Swapping side chains on a nanobody against an HNH nuclease domain protein

The starting design is a nanobody modelled against an HNH nuclease domain-containing protein from the PVC group. All structures and changes in binding here come from computation, not experiment. Residues are numbered sequentially along each chain, without an antibody scheme.

Target: MYKHVLLDFQERKCFYCHDVLRGGIDVDHFIAWSRYPTDLGHNFVLAHPRCNNAKSDYLAAEQHLHKWAERNRLRSAELAERLRDANLPHENAASIRITEWAYEQVEKAHGQVWISDAEFQHLGVRWRELLVA

Starting nanobody: QVKLEESGGGSVQAGGSLRLSCAASGHVSSNSIMGWFRQVPGKEREGVARILRAIDYPWYADSVRDRFTISQDNAKNTVYLQMNSLKLEDTAIYYCTLILFNFGEKFSRLEVWGQGTQVTVSS

Computed backbone of the complex, before any changes:
């Protein structure tokens, strides 16, 4: 269900690595379900199974957060319309608040965020600017 | 060990109200999720309502959205489910749930479930 809507938004490319989605396509929770157990349309992205598996339940690094936040801010009405037309649950404000909460906890714990494959980095101190900008 | 103490269940006529309570014992971070699942015998458990306590953010299943209200008292580590306009379909065992998180080097979570509280709605 979510796959059809998101394919157009991502120009049929993986959210994380930007290569074309040809074979298997995962509907990935940007904030992993294990961290917040609710399915909201603004929390979904499409990714290769390999990228999804590598990310696991880590938070995504700032470059991914930036793209996610821009999609949900700049294209919020278009995305909401498409999700509504498909009768899919969504709530952009909730997705943003939950994401802010999740990143705050990792920041307080001095934790790592996922870049790609087996690459990680510590969460920077200016990630909040990505959510409001 | 964290344990959940549930109360407030019982029997009520359709259209009536009940209020469930669930108190968490021990040291429980406000960075936790509390709520309820319900189960009709022979069917799978379904989520009813939950709250992300740190930001006081509720979620409701569509079947209960305008009839049930989840709230919390953080000082007592207690959540409440006010159930109004009860229907026969709301008859179930209601399980309080608590999700605790460890946000350190390796993310992990712990789920704690209550023993369940019977709610029976009759015509």

The nanobody sits across the target's Ser34 to Thr38 stretch and the helix bearing Ala94, Arg97, Ile98, Trp101 and Gln105. CDR1 and CDR2 each touch both features, while CDR3 lays three phenylalanines against the target's Ser34, Arg35, Asp57, Trp101 and Gln105. Every swap is in the nanobody, and each mutant is made from and compared with the template, the best design so far.

What happens with Leu52→Tyr + Ile55→Leu + Gly104→Val? The modelled interaction gets far weaker, with no reliable pose. In the template, Leu52 rests against the target's Tyr36 and Trp101, Ile55 against its Arg97, and Gly104 grazes its Ala109. Tyrosine and valine add bulk, so crowding is plausible, though no swap can be singled out.

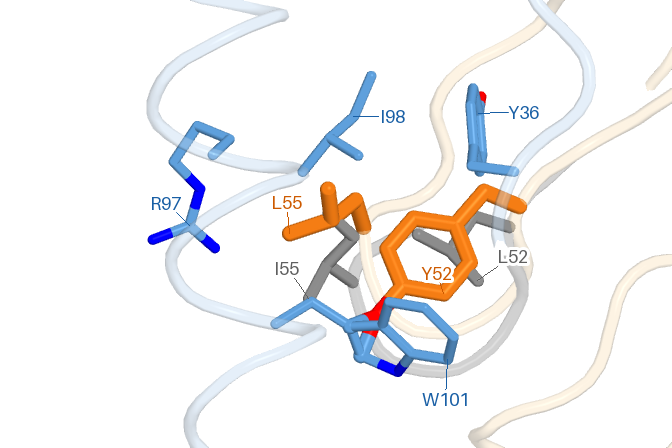
Leu52→Tyr and Ile55→Leu near the target's Tyr36, Arg97 and Trp101, with old side chains gray, new ones orange and target residues blue. Each close-up shows one of several predicted models, with close polar atoms joined by dashes; the discussion ignores those that don't recur across predictions.

How does Ile33→Val + Ile55→Leu + Phe107→Ser fare? By the model, it is much less likely to bind and finds no settled position. Valine shortens a side chain touching the target's Tyr36 and Pro37. Serine may cost more, removing a ring that covers the target's Ser34, Arg35 and Asp57.

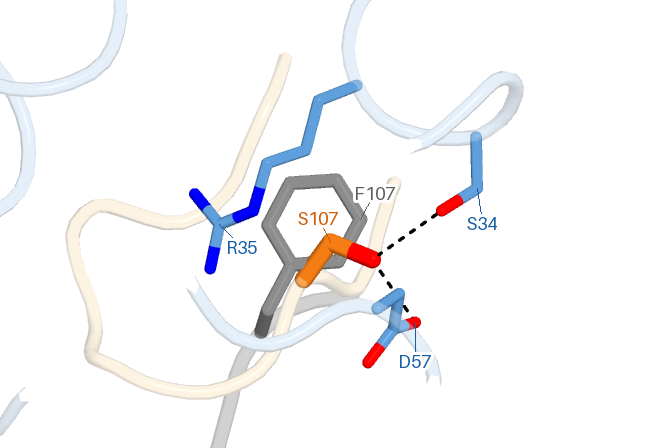
Phe107→Ser beside the target's Ser34, Arg35 and Asp57.

What does Tyr57→Ile + Phe101→Tyr do? The predicted interaction strengthens, and this mutant becomes the template. Ile57 gives up tyrosine's hydrogen bond to the target's Glu91 but keeps its Ala94 and Ile98 and adds its Arg97. Tyr101 retains the packing on the target's Arg35 and Trp101 and gains a hydrogen bond to the Arg35 backbone. Either the new greasy contact or the added hydroxyl could be responsible.

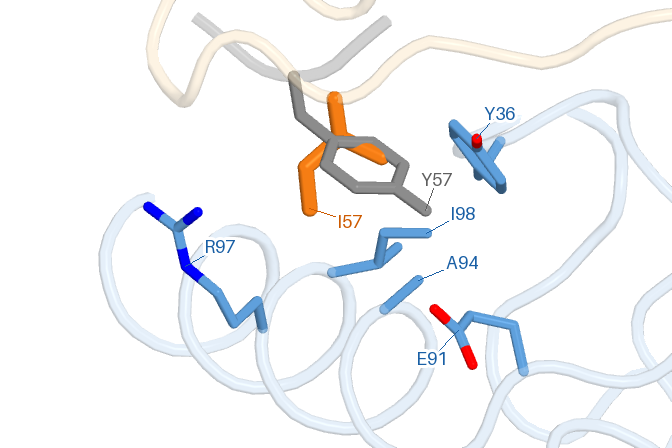
Tyr57→Ile among the target's Glu91, Ala94, Arg97 and Ile98.

What follows from Ile33→Val + Arg50→Phe + Leu110→Thr? Predicted binding is about the same, so the template stays. Positions 33 and 50 lose the target's Pro37, including arginine's hydrogen bond, but Phe50, Leu52 and Ile57 gain backbone hydrogen bonds to its Tyr36. The nanobody's Trp59 trades the target's Thr38 for Trp33, and position 110 makes no lasting contact either way. Gains and losses seem to cancel.

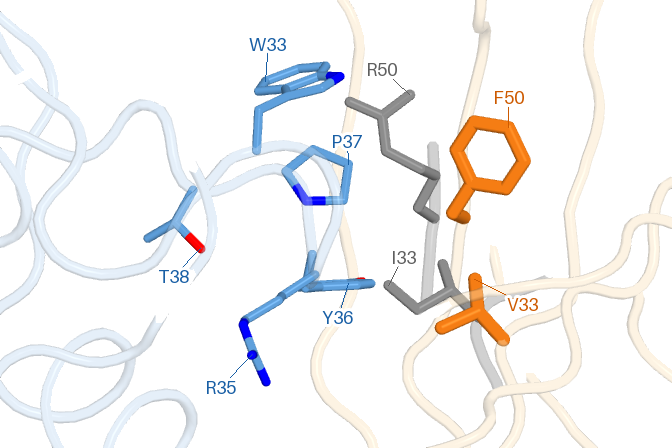
Ile33→Val and Arg50→Phe near the target's Trp33, Tyr36 and Pro37.

How about Ile57→Met + Phe103→Tyr + Phe107→Leu? The model finds binding far less likely and cannot place the nanobody confidently. Position 57 loses its branched shape, a hydroxyl joins the ring lying on the target's Trp101 and Gln105, and position 107 loses its ring. Each could disturb existing packing.

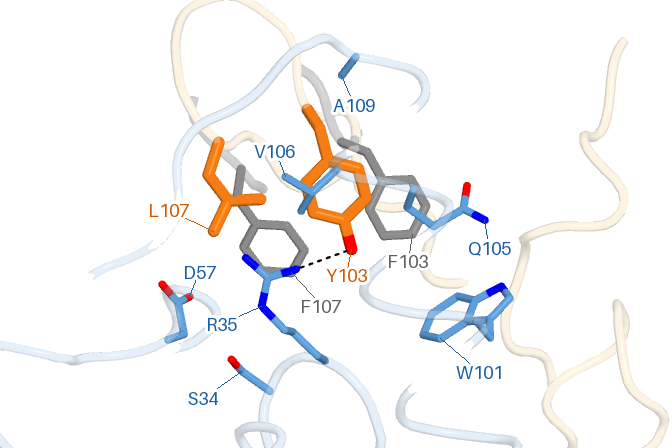
Phe103→Tyr and Phe107→Leu with the target's Arg35, Asp57, Trp101 and Gln105.

Where does Arg50→Pro + Ile57→Val + Phe107→Leu lead? The modelled interaction is much weaker, and the pose is uncertain. Proline cannot supply arginine's hydrogen bond to the target's Pro37 backbone and may distort the nanobody's strand. The other swaps shrink side chains that touch the target.

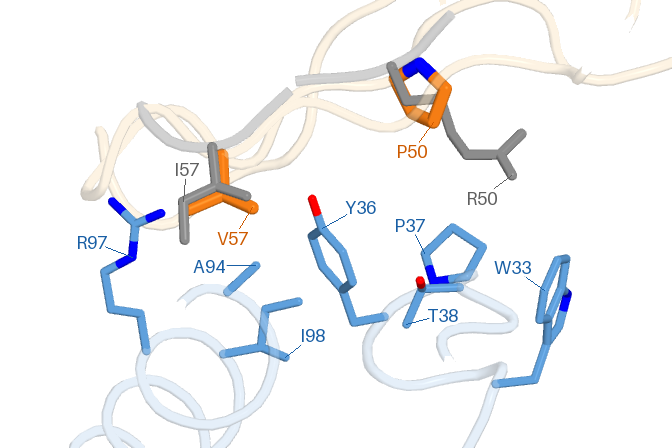
Arg50→Pro and Ile57→Val near the target's Pro37, Ala94, Arg97 and Ile98.

What is the effect of Ile55→Leu + Phe103→Ile + Gly104→Thr? Computed binding falls sharply, leaving no dependable pose. Ile55 now nestles against the target's Arg97, Ile98 and Trp101, where leucine's different branching may fit poorly. Removing the ring at 103 or the flexible glycine beside it could matter as much.

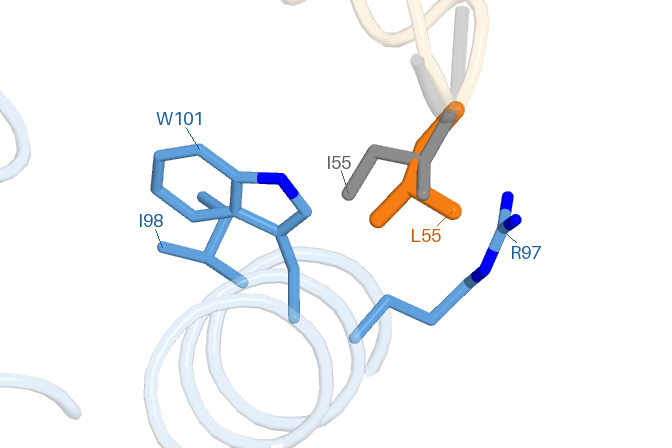
Ile55→Leu, laid onto the template's pose, by the target's Arg97, Ile98 and Trp101.

What comes of Ile55→Gly + Ile57→Glu + Tyr101→Trp? This mutant is far less likely to bind, by the model, and has no clear placement. Glycine strips a side chain from the target's helix, glutamate brings charge toward its nonpolar Ala94 and Ile98, and tryptophan lacks the hydroxyl that presumably bonds to its Arg35 backbone.

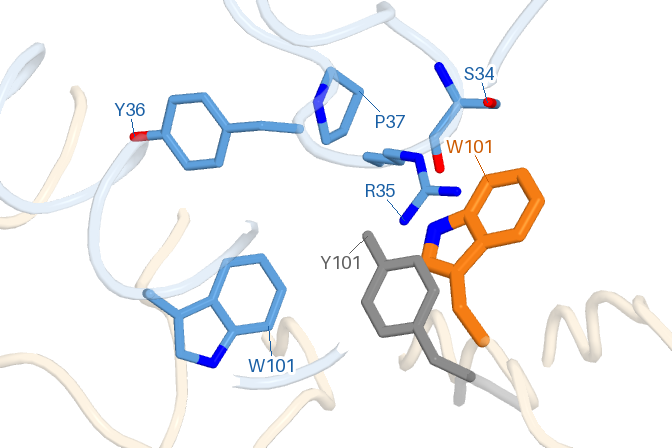
Tyr101→Trp, laid onto the template's pose, near the target's Arg35, Tyr36 and Trp101.

What does Ile55→Val + Ile57→Val change? The modelled interaction gets weaker. Val57 keeps the same partners. Val55 retains its backbone hydrogen bond to the target's Arg97 and its contact with Trp101, but stops packing against Arg97 and Ile98. Valine is one carbon shorter, so lost reach at 55 is the likeliest explanation.

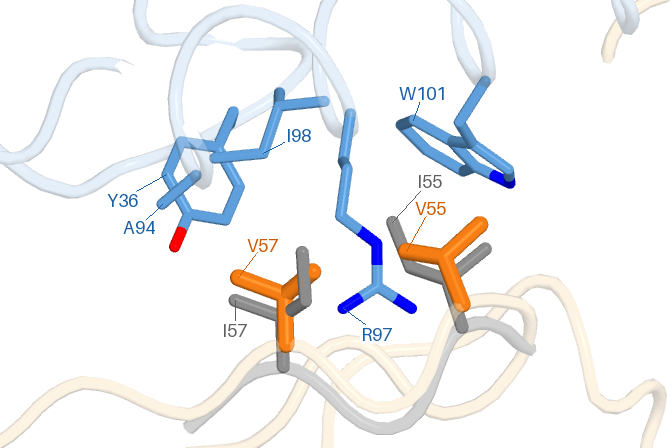
Ile55→Val and Ile57→Val against the target's Ala94, Arg97, Ile98 and Trp101.

How does the model treat Ile57→Arg + Tyr101→Trp + Phe103→Leu? It rates binding much less likely and yields no trustworthy pose. Arginine puts a positive charge near the target's Arg97, tryptophan enlarges the ring against its Arg35, and leucine offers no flat face to its Trp101. Their separate costs are unknown.

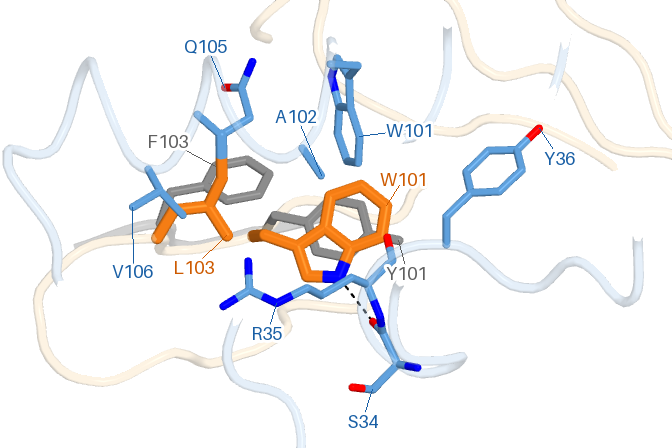
Tyr101→Trp and Phe103→Leu near the target's Arg35, Trp101 and Gln105.

What happens with Ile33→Val + Leu52→Gly + Ala54→Asp? Binding becomes more likely in the model, and all three swaps enter the template. Val33 keeps the target's Tyr36 and Pro37, and Asp54 packs on its Trp101, which alanine only brushed. Gly52 gives up leucine's packing, but it and Ile57 gain backbone hydrogen bonds to the target's Tyr36, which Ile55 now touches too. Losing the leucine may let CDR2 settle closer, offsetting hydrogen bonds lost by the nanobody's Asn31, Arg50 and Ile55.

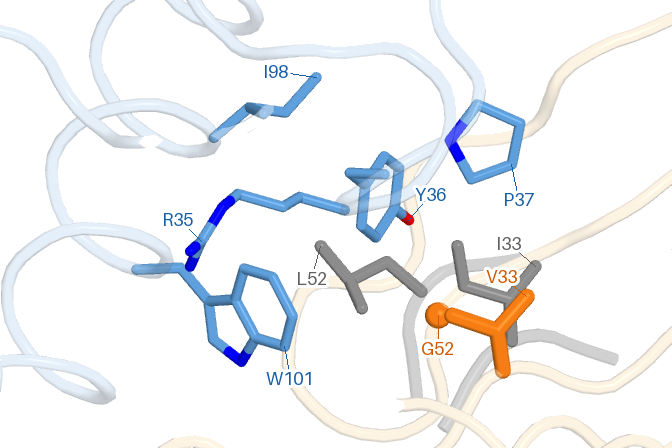
Ile33→Val and Leu52→Gly around the target's Tyr36, Pro37 and Trp101.

What about Ile57→Leu + Tyr101→Phe + Phe107→Tyr? The predicted interaction weakens greatly, with no convincing pose. Leucine rebranches the side chain on the target's Ala94 and Ile98, one hydroxyl disappears beside its Arg35, and another appears near its Asp57. Swaps that look conservative can apparently add up to a poor fit.

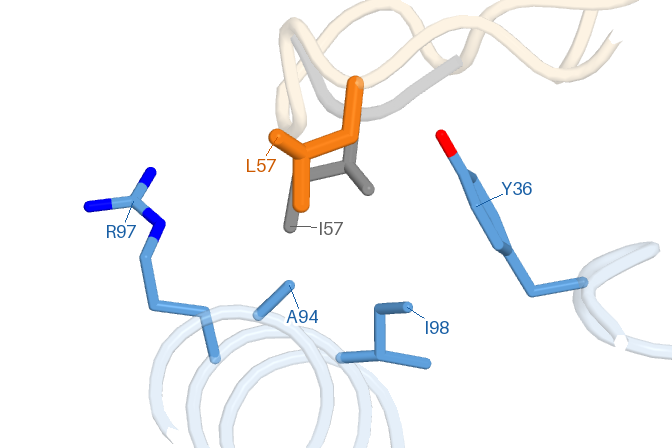
Ile57→Leu next to the target's Tyr36, Ala94, Arg97 and Ile98.

How does Ile57→Thr + Phe103→Ile + Phe107→Ser turn out? The model makes binding far less likely and settles on no pose. Threonine brings a polar group to the target's Ala94 and Ile98, while CDR3 sheds two contacting rings. Reduced nonpolar packing is a reasonable guess.

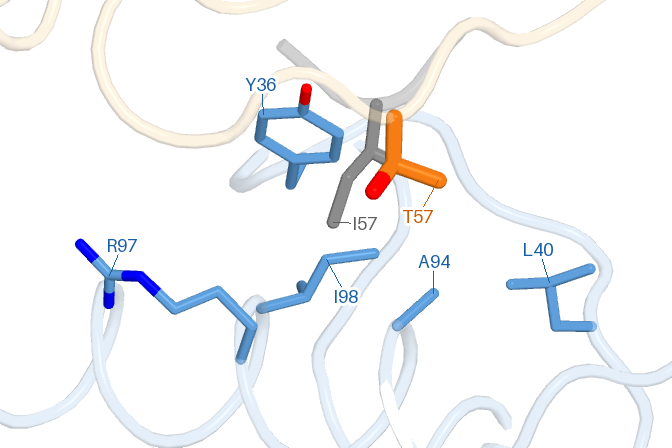
Ile57→Thr, laid onto the template's pose, by the target's Tyr36, Ala94 and Ile98.

What results from Ser32→Asn + Arg50→Phe + Ile99→Val? The modelled interaction gets stronger, making this the new template. Positions 32 and 99 have no steady target contact before or after. Phe50 packs on the target's Pro37 as arginine did, and the nanobody's Trp59 regains the target's Thr38. Arg50 had already lost its hydrogen bond, and aromatic rings pair well with proline, which may explain the gain, though indirect effects of the other swaps remain possible.

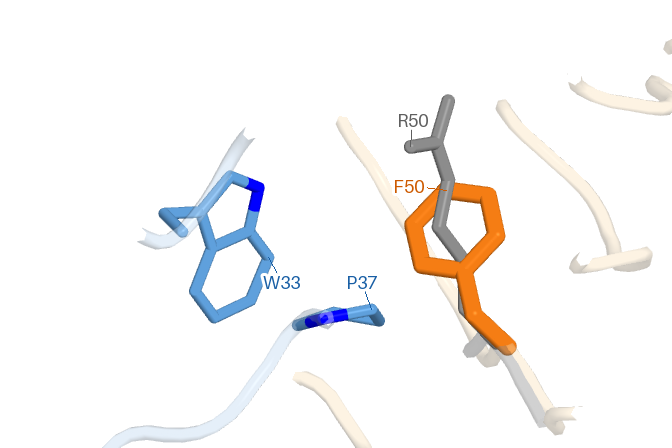
Arg50→Phe beside the target's Trp33 and Pro37.

What does Gly52→Ala + Phe103→Arg + Phe107→Met bring? Predicted binding drops steeply, and no pose is reliable. Alanine adds a methyl where the nanobody's backbone bonds to the target's Tyr36, possibly crowding it. Flexible chains also replace the rings on the target's Trp101 and Arg35.

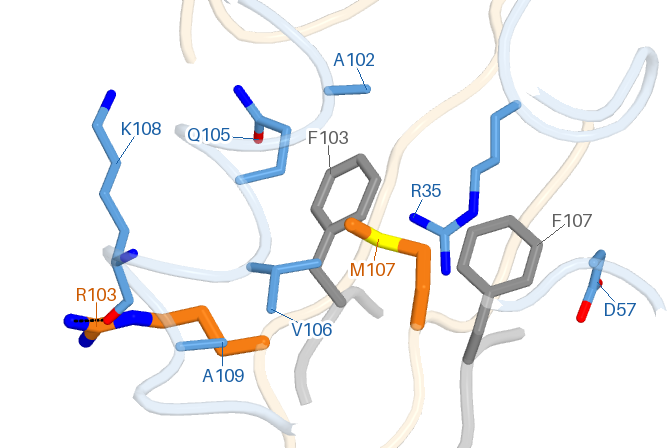
Phe103→Arg and Phe107→Met near the target's Arg35, Asp57 and Gln105.

What is the outcome of Lys106→Met + Phe107→Met? By the model, binding is much less likely. Position 106 has no steady contact either way, while Met107 keeps the target's Arg35 and gains its Tyr58 but loses its Ser34 and Asp57. The nanobody's Tyr101 switches its hydrogen bond from the target's Arg35 to Asp57, and its Glu105 and Arg109 lose theirs to the target's His122 and Ser34. This suggests the Phe107 ring helps hold CDR3 in position.

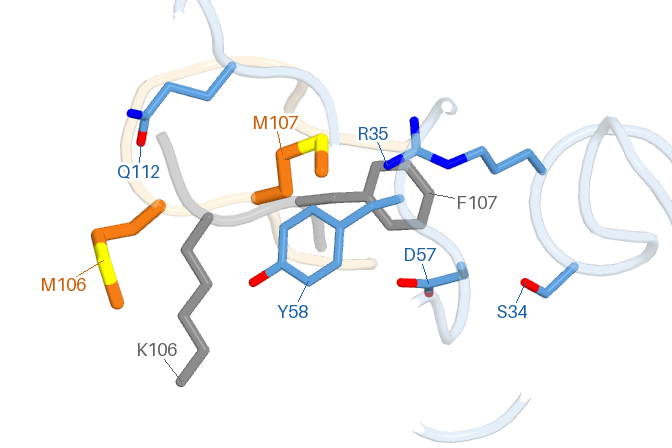
Lys106→Met and Phe107→Met near the target's Ser34, Arg35, Asp57 and Tyr58.

The best design carries Ser32→Asn + Ile33→Val + Arg50→Phe + Leu52→Gly + Ala54→Asp + Tyr57→Ile + Ile99→Val + Phe101→Tyr. The model places it confidently and finds it far more likely to bind than the start.

Final nanobody: QVKLEESGGGSVQAGGSLRLSCAASGHVSSNNVMGWFRQVPGKEREGVAFIGRDIDIPWYADSVRDRFTISQDNAKNTVYLQMNSLKLEDTAIYYCTLVLYNFGEKFSRLEVWGQGTQVTVSS

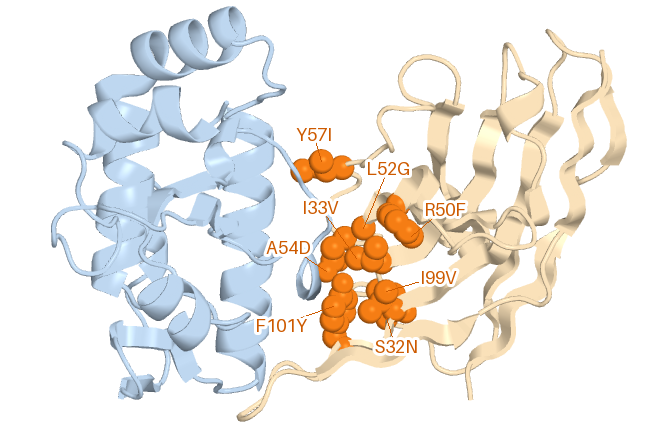
The final complex, with the target pale blue, the nanobody pale orange and side chains that differ from the start as orange spheres.

Against the target's helix, the predictions favor isoleucines at nanobody positions 55 and 57, with Asp54 hydrogen-bonding to the target's Trp101 and Asn31 to its Gln105. Around the target's Tyr36 and Pro37, they favor nonpolar Val33, aromatic Phe50 and Trp59, and a glycine at 52 whose backbone bonds to Tyr36. In CDR3 they favor rings: Tyr101 bonding to the target's Arg35 backbone, Phe103 on its Trp101 and Gln105, and Phe107 over its Ser34, Arg35 and Asp57, with polar support from the nanobody's Glu105 and Arg109.

They disfavor shortening both isoleucines, placing charge at 57, adding bulk at 52 and replacing the CDR3 rings. Every mutant that alters Phe103 or Phe107 does far worse in the model, though always alongside other swaps, so these cautions are firmer for the combinations than for any single residue.